Interviewer: The starting design is a nanobody against a DUF2795 domain-containing protein from Labedella.

Target: MTGADDRETETTRYLDDIAVFARGIAFPAARSDLLLQAILAHATPRLIGELRSLPDSVFADADALRGALRDR

Nanobody: QVQLQESGGGLVQAGGSLRLSCAASGNTFSILATGWYRQAPGKEREFVASISRRGSTNYADSVKGRFTISRDNAKNTVYLQMNSLKPEDTAVYYCAVVTYNPGGPDGFDEYWGQGTQVTVSS

A model of the two together, with the target as the first chain:
């Protein structure tokens, strides 16, 4: 197993975590709503950190959120 | 270092109304957002509504149009006005806050109230 394969597996797991998280969100949602729900659901430190670094805006739907998190 | 006290629960007929209160004390300036969650017997705790420091609100689909979250900053209190109550709304209602804490393990802390029972009879 190479380092590139490990990174791809970790990235796939992260993207799956985003998809699961986004299914539980009532959109539109502000960054603070996302942080509230992620922290109280004990989401992974990576997801919480990425949410913290998002712009302080309102995300219209799951695709908008996933797009913002994927470009990280 | 935030304490939360819920109140306002009780028994009500279907179609009725209740107003829940969540009074916060302690380091309330650090609160990023306040939310209401509920847990019915045998079910997982679910999101109901939230209000951010800036006043942005969010609602679960099952309560939109019936429930309203609001905040009175002078009293450090968040309210949940629940109208057109249904038996499906029967649950223990919890308020929760997330606070910014740069010294904490994730940079945030969470605090929960003890819960208040809401029972809607048919």
């Amino acid at each position: 197993m190479t380092g590139a394969d490990d990174r791809e597996t970790e990235t796939t797991r992260y993207l799956d975590d985003i998809a699961v998280f986004a299914r539980g969100i009532a959109f539109p949602a502000a960054r603070s709503d996302l942080l509230l729900q992620a922290i109280l659901a004990h989401a992974t430190p990576r997801l919480i950190g990425e949410l913290r670094s998002l712009p302080d805006s309102v995300f219209a739907d799951a695709d908008a959120l996933r797009g913002a998190l994927r470009d990280r | 270092q935030v304490q939360l006290q819920e109140s306002g629960g009780g028994l009500v007929q279907a179609g009725g109304s209740l107003r829940l209160s969540c009074a916060a004390s302690g380091n309330t300036f650090s609160i990023l957002a306040t939310g209401w969650y509920r847990q019915a017997p045998g079910k997982e705790r679910e999101f109901v509504a939230s209000i951010s420091r800036r006043g942005s609100t969010n609602y679960a689909d099952s309560v939109k149009g019936r429930f309203t979250i609001s905040r009175d900053n002078a009293k450090n209190t968040v309210y949940l006005q629940m109208n057109s109550l249904k038996p499906e709304d029967t649950a223990v209602y919890y308020c929760a806050v997330v606070t910014y804490n740069p010294g904490g393990p994730d940079g945030f802390d969470e605090y929960w109230g003890q819960g208040t029972q809401v029972t809607v009879s048919s």

How does it sit?

Designer: Numbering each chain sequentially, its CDR3 residues Ala96, Val98 and Phe108 cover a hydrophobic patch formed by the target's helical Leu35, Leu36, Ile39, Leu40 and Ile48. Framework residues Tyr37 and Trp112 also meet Leu40, while CDR2 makes polar contacts. All structures and effects here come from comparing computer-predicted interfaces, not from measurement.

Interviewer: What does Ser50His/Asn58Ala do in the first round?

Designer: In CDR2, Ser50 hydrogen-bonds to target Asp33, and Asn58 to the backbone of target Ala26 and Pro28. The variant is predicted to bind more weakly. Its placement is uncertain, but alanine cannot make asparagine's side-chain bonds, which may contribute.

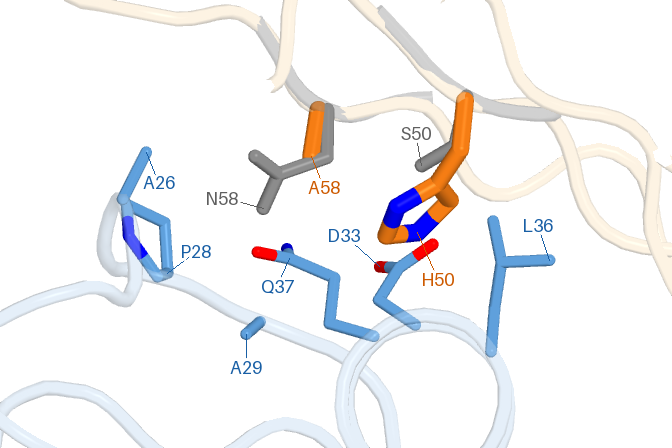
Ser50His/Asn58Ala overlaid on the parent pose near target Ala26, Pro28 and Asp33, with old side chains gray, new ones orange and target residues blue. Throughout, dashed lines are the polar contacts of just the one model drawn; the text goes by what most predictions agree on, which may be fewer bonds.

Interviewer: And Ser52Glu/Val97Arg?

Designer: Ser52 grazes target Ser32, and Val97 grazes target Leu36 and Leu40. The predicted effect is strongly negative, with no reliable pose. Two long, charged side chains may be hard to accommodate so near the interface.

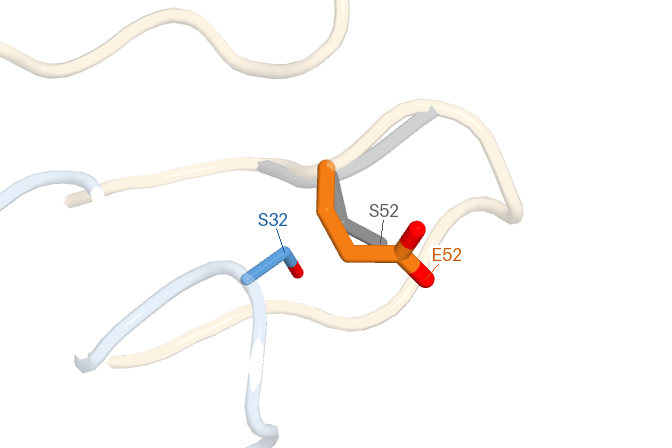
Ser52Glu overlaid on the parent pose beside target Ser32.

Interviewer: What about Gly35Ala, in CDR1?

Designer: Gly35 only just reaches target Leu36. Predicted binding is about the same, so the parent sequence stays. The added methyl rests against Leu36, but binder Ser50 loses its bond to target Asp33, perhaps cancelling any gain.

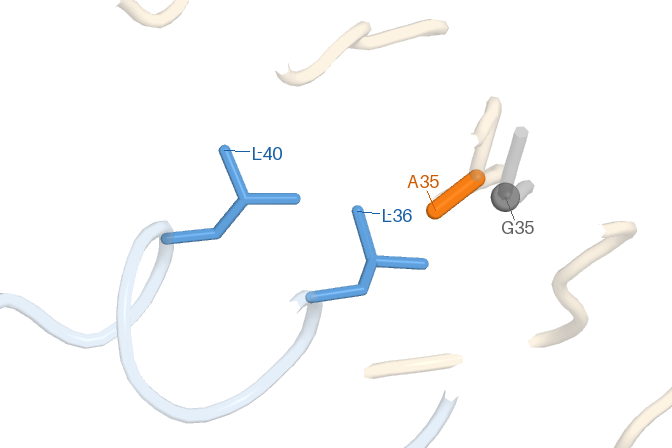
Gly35Ala with target Leu36 and Leu40.

Interviewer: How does Ala33Ser/Phe108Tyr fare?

Designer: Ala33, in CDR1, lies against target Leu36, and Phe108 against target Leu35, Ile39, Ile48 and Arg52. This pair is predicted to bind more tightly and becomes the parent sequence. Ser33 keeps Leu36, and Tyr108 keeps all but Leu35. Each adds a hydroxyl, but the contacts don't explain the gain.

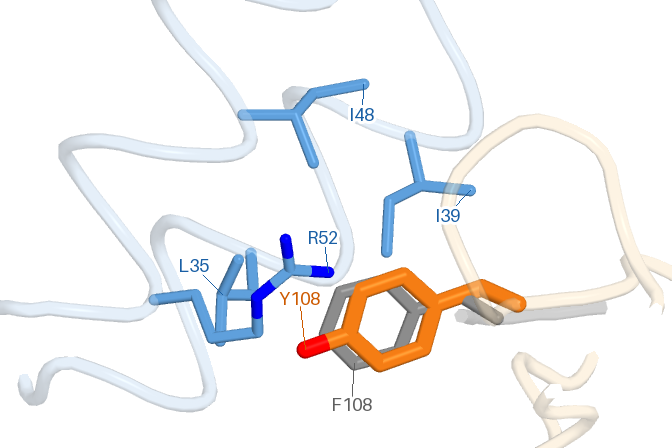
Phe108Tyr among target Leu35, Ile39, Ile48 and Arg52.

Interviewer: What happens with Gly35Gln/Arg54Gly?

Designer: Gly35 sits near target Leu36, and Arg54, in CDR2, forms a salt bridge with target Asp56. The mutations are predicted to impair binding severely. No dependable pose emerges; glycine cannot keep the bridge, and glutamine may be too large for its space.

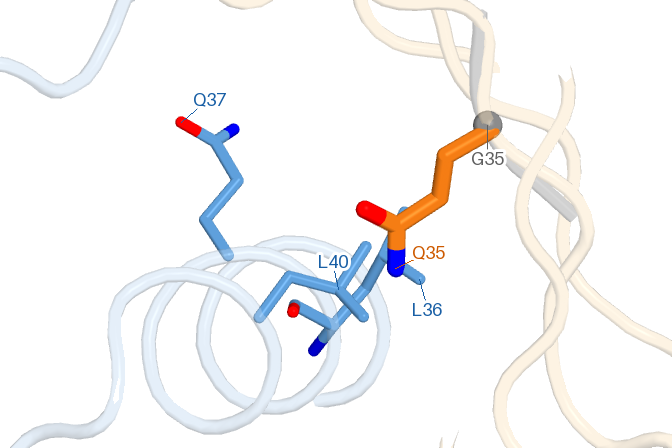
Gly35Gln overlaid on the parent pose near target Leu36, Gln37 and Leu40.

Interviewer: And Ser52Pro/Thr57Tyr?

Designer: These CDR2 residues brush target Ser32 and Asp33, respectively. Predicted binding is far weaker, and the new contacts are uncertain. Proline could distort the loop, or tyrosine could crowd its neighbors.

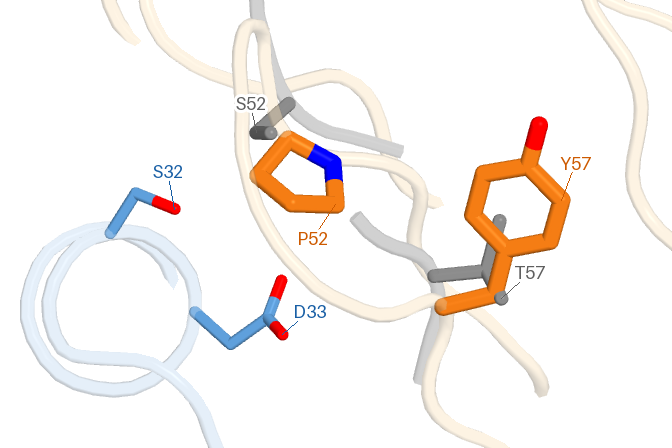
Ser52Pro/Thr57Tyr with target Ser32 and Asp33.

Interviewer: What does Ser50Asn do alone?

Designer: It replaces the hydroxyl that bonds to target Asp33. The predicted effect is strongly negative, without a trustworthy pose. Asparagine can hydrogen-bond too, so size or geometry probably matters here, which also fits the earlier histidine variant.

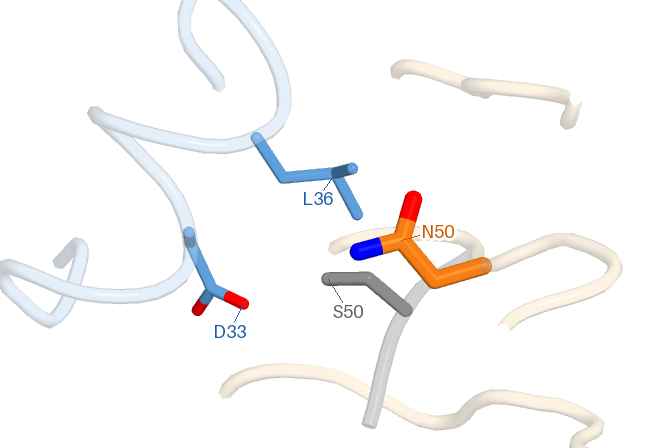
Ser50Asn with target Asp33 and Leu36.

Interviewer: How about Ala96Glu/Asp106Val, in CDR3?

Designer: Ala96 touches target Leu40. Asp106 lies against target Ile48, and its backbone hydrogen-bonds to target Arg52. The variant is predicted to bind much more weakly and cannot be placed reliably. Burying glutamate beside a leucine would be costly, though valine may also disturb the loop.

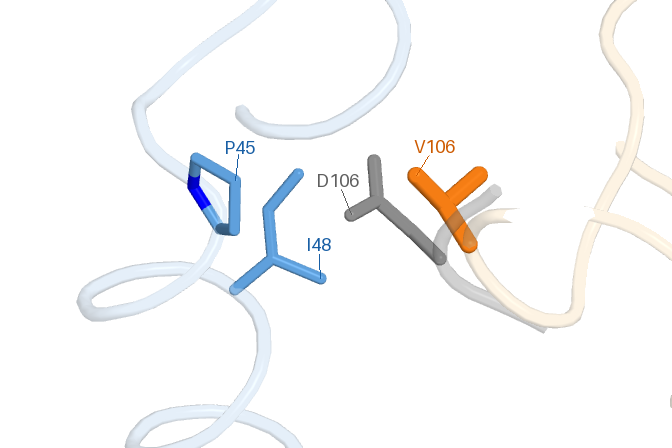
Asp106Val overlaid on the parent pose near target Pro45 and Ile48.

Interviewer: What comes of Ser33Gly/Tyr108Phe?

Designer: Ser33 contacts target Leu36, and Tyr108 contacts target Ile39, Ile48 and Arg52. The pair is predicted to impair binding greatly, leaving the pose unresolved. Since the starting design accommodates Phe108, suspicion falls on glycine, which has no side chain to offer Leu36, but this round doesn't isolate it.

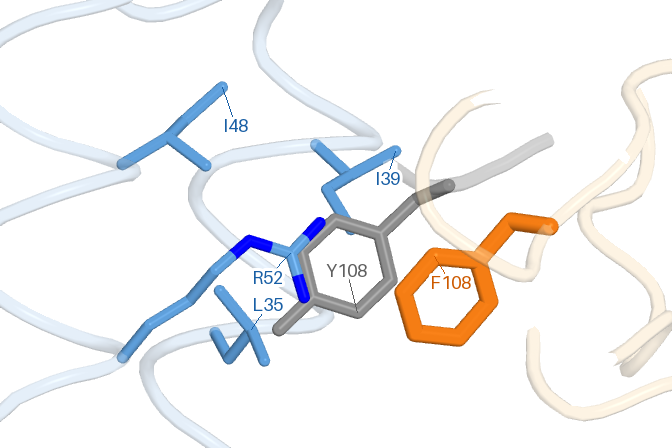
Tyr108Phe among target Leu35, Ile39, Ile48 and Arg52.

Interviewer: And Gly35Ile/Arg54Tyr?

Designer: Gly35 skims target Leu36, while Arg54 pairs with target Asp56. The predicted effect is strongly negative, with no clear placement. As with Gly35Gln/Arg54Gly, added bulk and a lost charge come together, so either could be responsible.

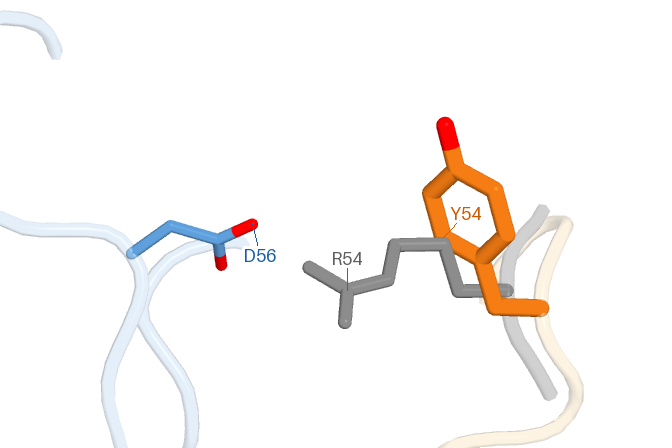
Arg54Tyr overlaid on the parent pose beside target Asp56.

Interviewer: What about Thr57His/Val97Leu?

Designer: Thr57 has marginal contact with target Asp33, as Val97 does with target Leu40. This variant is predicted to bind more weakly. His57 makes no consistent contact and Leu97 remains marginal, so the contacts say little about why.

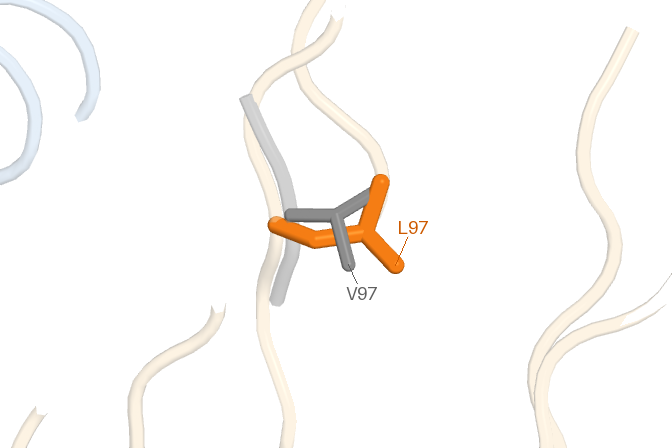
Val97Leu, with no target residue close enough to draw.

Interviewer: How does Ser56Asn/Asp106Ser turn out?

Designer: Ser56, in CDR2, grazes target Ala30 and Asp33; Asp106 meets target Ile48 and Arg52. The predicted effect is positive, and both mutations enter the parent sequence. Asn56 now hydrogen-bonds to Asp33, and Ser106 preserves the packing and backbone bond, although binder Asn58 loses its bond to target Pro28. Asparagine's longer reach may help, as may removing a charge beside Ile48.

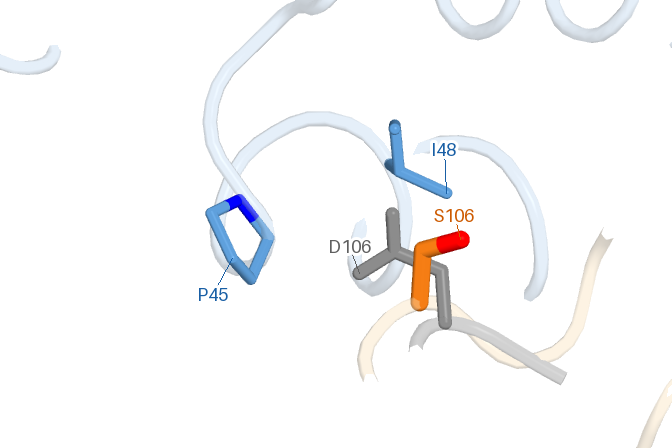
Asp106Ser with target Pro45 and Ile48.

Interviewer: And Tyr108Lys?

Designer: The tyrosine rests on target Ile39, Ile48 and Arg52. Lysine is predicted to impair binding severely, and no reliable pose results. It probably covers the isoleucines less well than a ring does, while bringing positive charge toward Arg52.

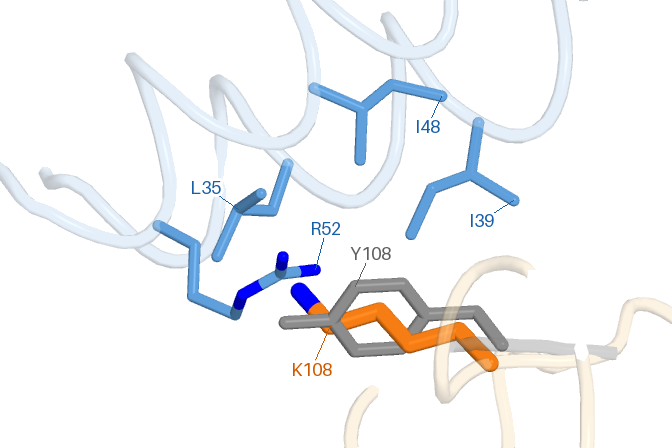
Tyr108Lys overlaid on the parent pose among target Ile39, Ile48 and Arg52.

Interviewer: What does Val98Ile/Ser106Gly do?

Designer: Val98 nestles among target Leu36, Ile39 and Leu40, and Ser106 engages target Ile48 and Arg52. Predicted binding is weaker. Ile98 and binder Tyr108 both gain contact with target Leu35, and binder Tyr100 bonds to Arg52, but Gly106 hardly reaches its partners. A looser loop or a crowded isoleucine may outweigh the added contacts.

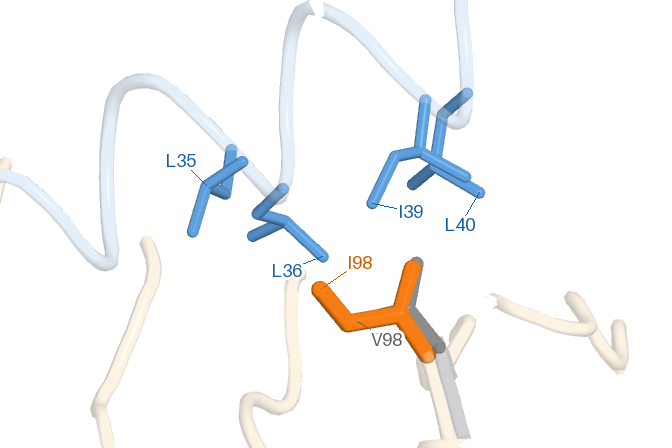
Val98Ile among target Leu35, Leu36, Ile39 and Leu40.

Interviewer: How about Tyr100Arg?

Designer: This CDR3 tyrosine bonds to target Arg52 in the starting design but has no stable contact in the current parent. The mutation is predicted to improve binding and is carried forward. Arg100 lies against Arg52, while binder Ser106 loses its packing with target Ile48. Arginines can stack despite their like charges, which might apply here, but the contacts give no clear explanation.

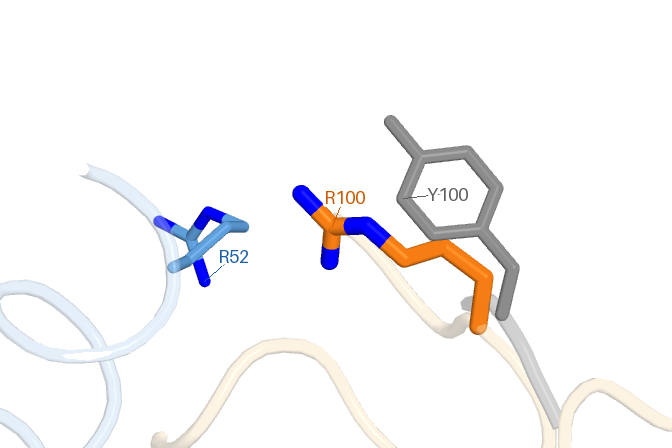
Tyr100Arg beside target Arg52.

Interviewer: And Ala96Val/Tyr108Val?

Designer: Ala96 meets target Leu40, and Tyr108 now covers target Ile39 and Ile48. The variant is predicted to bind far more weakly, with its position uncertain. Valine may be too bulky at the first site, too short at the second, or both.

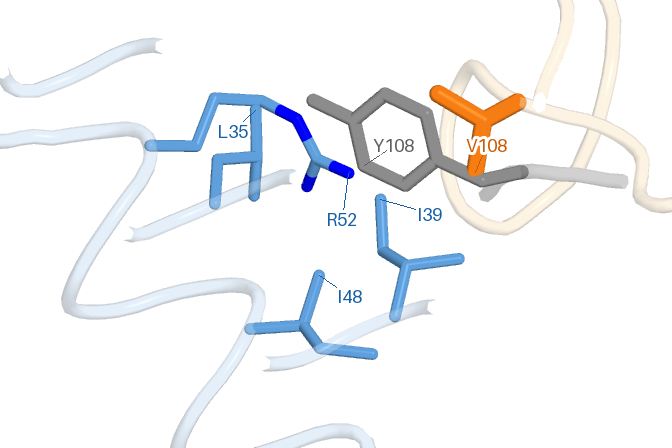
Tyr108Val among target Leu35, Ile39, Ile48 and Arg52.

Interviewer: What happens with Tyr59Met?

Designer: Tyr59, in CDR2, only brushes target Ala26. Predicted binding is essentially unchanged, and the parent sequence stays. Methionine is equally peripheral, though binder Asn58 regains its bond to the backbone of target Pro28.

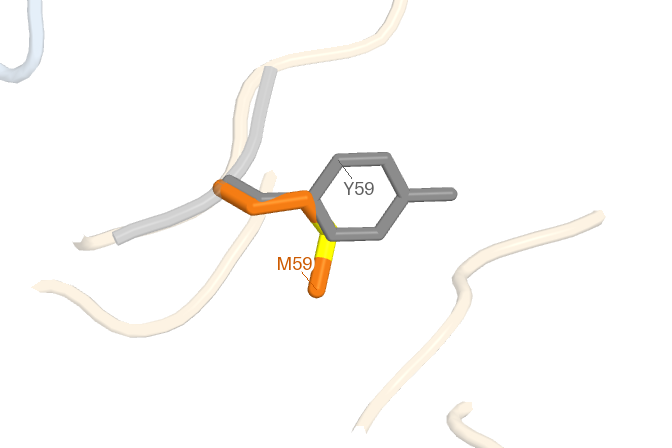
Tyr59Met, with no target residue close enough to draw.

Interviewer: And Tyr59Arg?

Designer: It replaces the same tyrosine near target Ala26. The predicted effect is neutral, so it isn't kept. Arg59 scarcely reaches Ala26, and a new bond from binder Asn58 to target Asp33 brings no evident benefit.

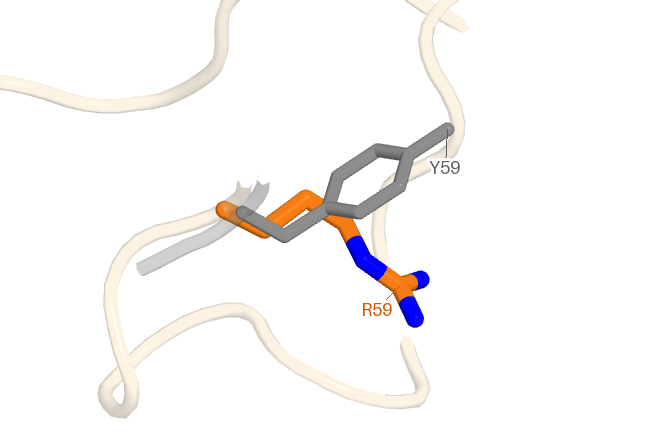
Tyr59Arg, with no target residue within drawing range.

Interviewer: Which design is best overall?

Designer: The one carrying Ala33Ser/Ser56Asn/Tyr100Arg/Asp106Ser/Phe108Tyr. It is predicted to bind much more tightly than the start, with a confidently modelled interface.

Its sequence: QVQLQESGGGLVQAGGSLRLSCAASGNTFSILSTGWYRQAPGKEREFVASISRRGNTNYADSVKGRFTISRDNAKNTVYLQMNSLKPEDTAVYYCAVVTRNPGGPSGYDEYWGQGTQVTVSS

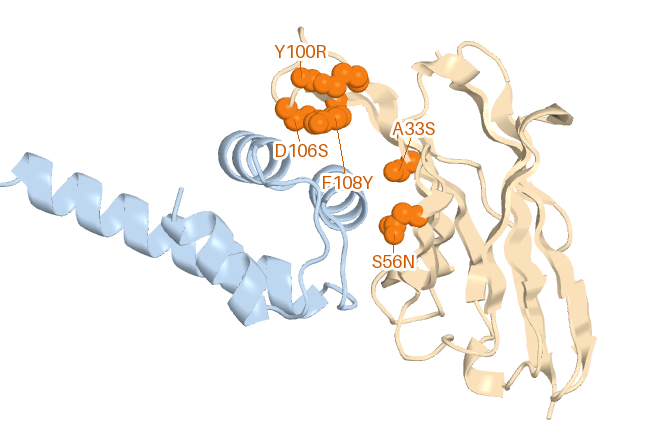
The final complex, with the target pale blue, the binder pale orange and side chains that differ from the start as orange spheres.

Interviewer: So what does this target want from a binder?

Designer: The predictions favor close, nonpolar cover for its helical patch. The binder's Tyr37, Ala96, Val98 and Trp112 surround target Leu40, small Ser33 meets target Leu36, and an aromatic ring at 108 spans target Ile39 and Ile48.

Around that patch, they favor well-fitted polar groups: serine at binder position 50, Asn56 bonding to target Asp33, Asn58 to the backbone of target Ala26, and Arg54 pairing with target Asp56. Binder Glu110 also bonds to target His42, though no round varies it. Arginine is preferred to tyrosine at binder position 100, despite target Arg52 nearby.

They argue against lysine at binder position 108 and asparagine at 50. Less certainly, because the mutations come in pairs, they disfavor bulk at 35 or 96, glycine at 33 or 106, and the replacements tried at 52, 57 and 97. Position 59 tolerates change, but light contact alone is no promise that a residue can be freely replaced.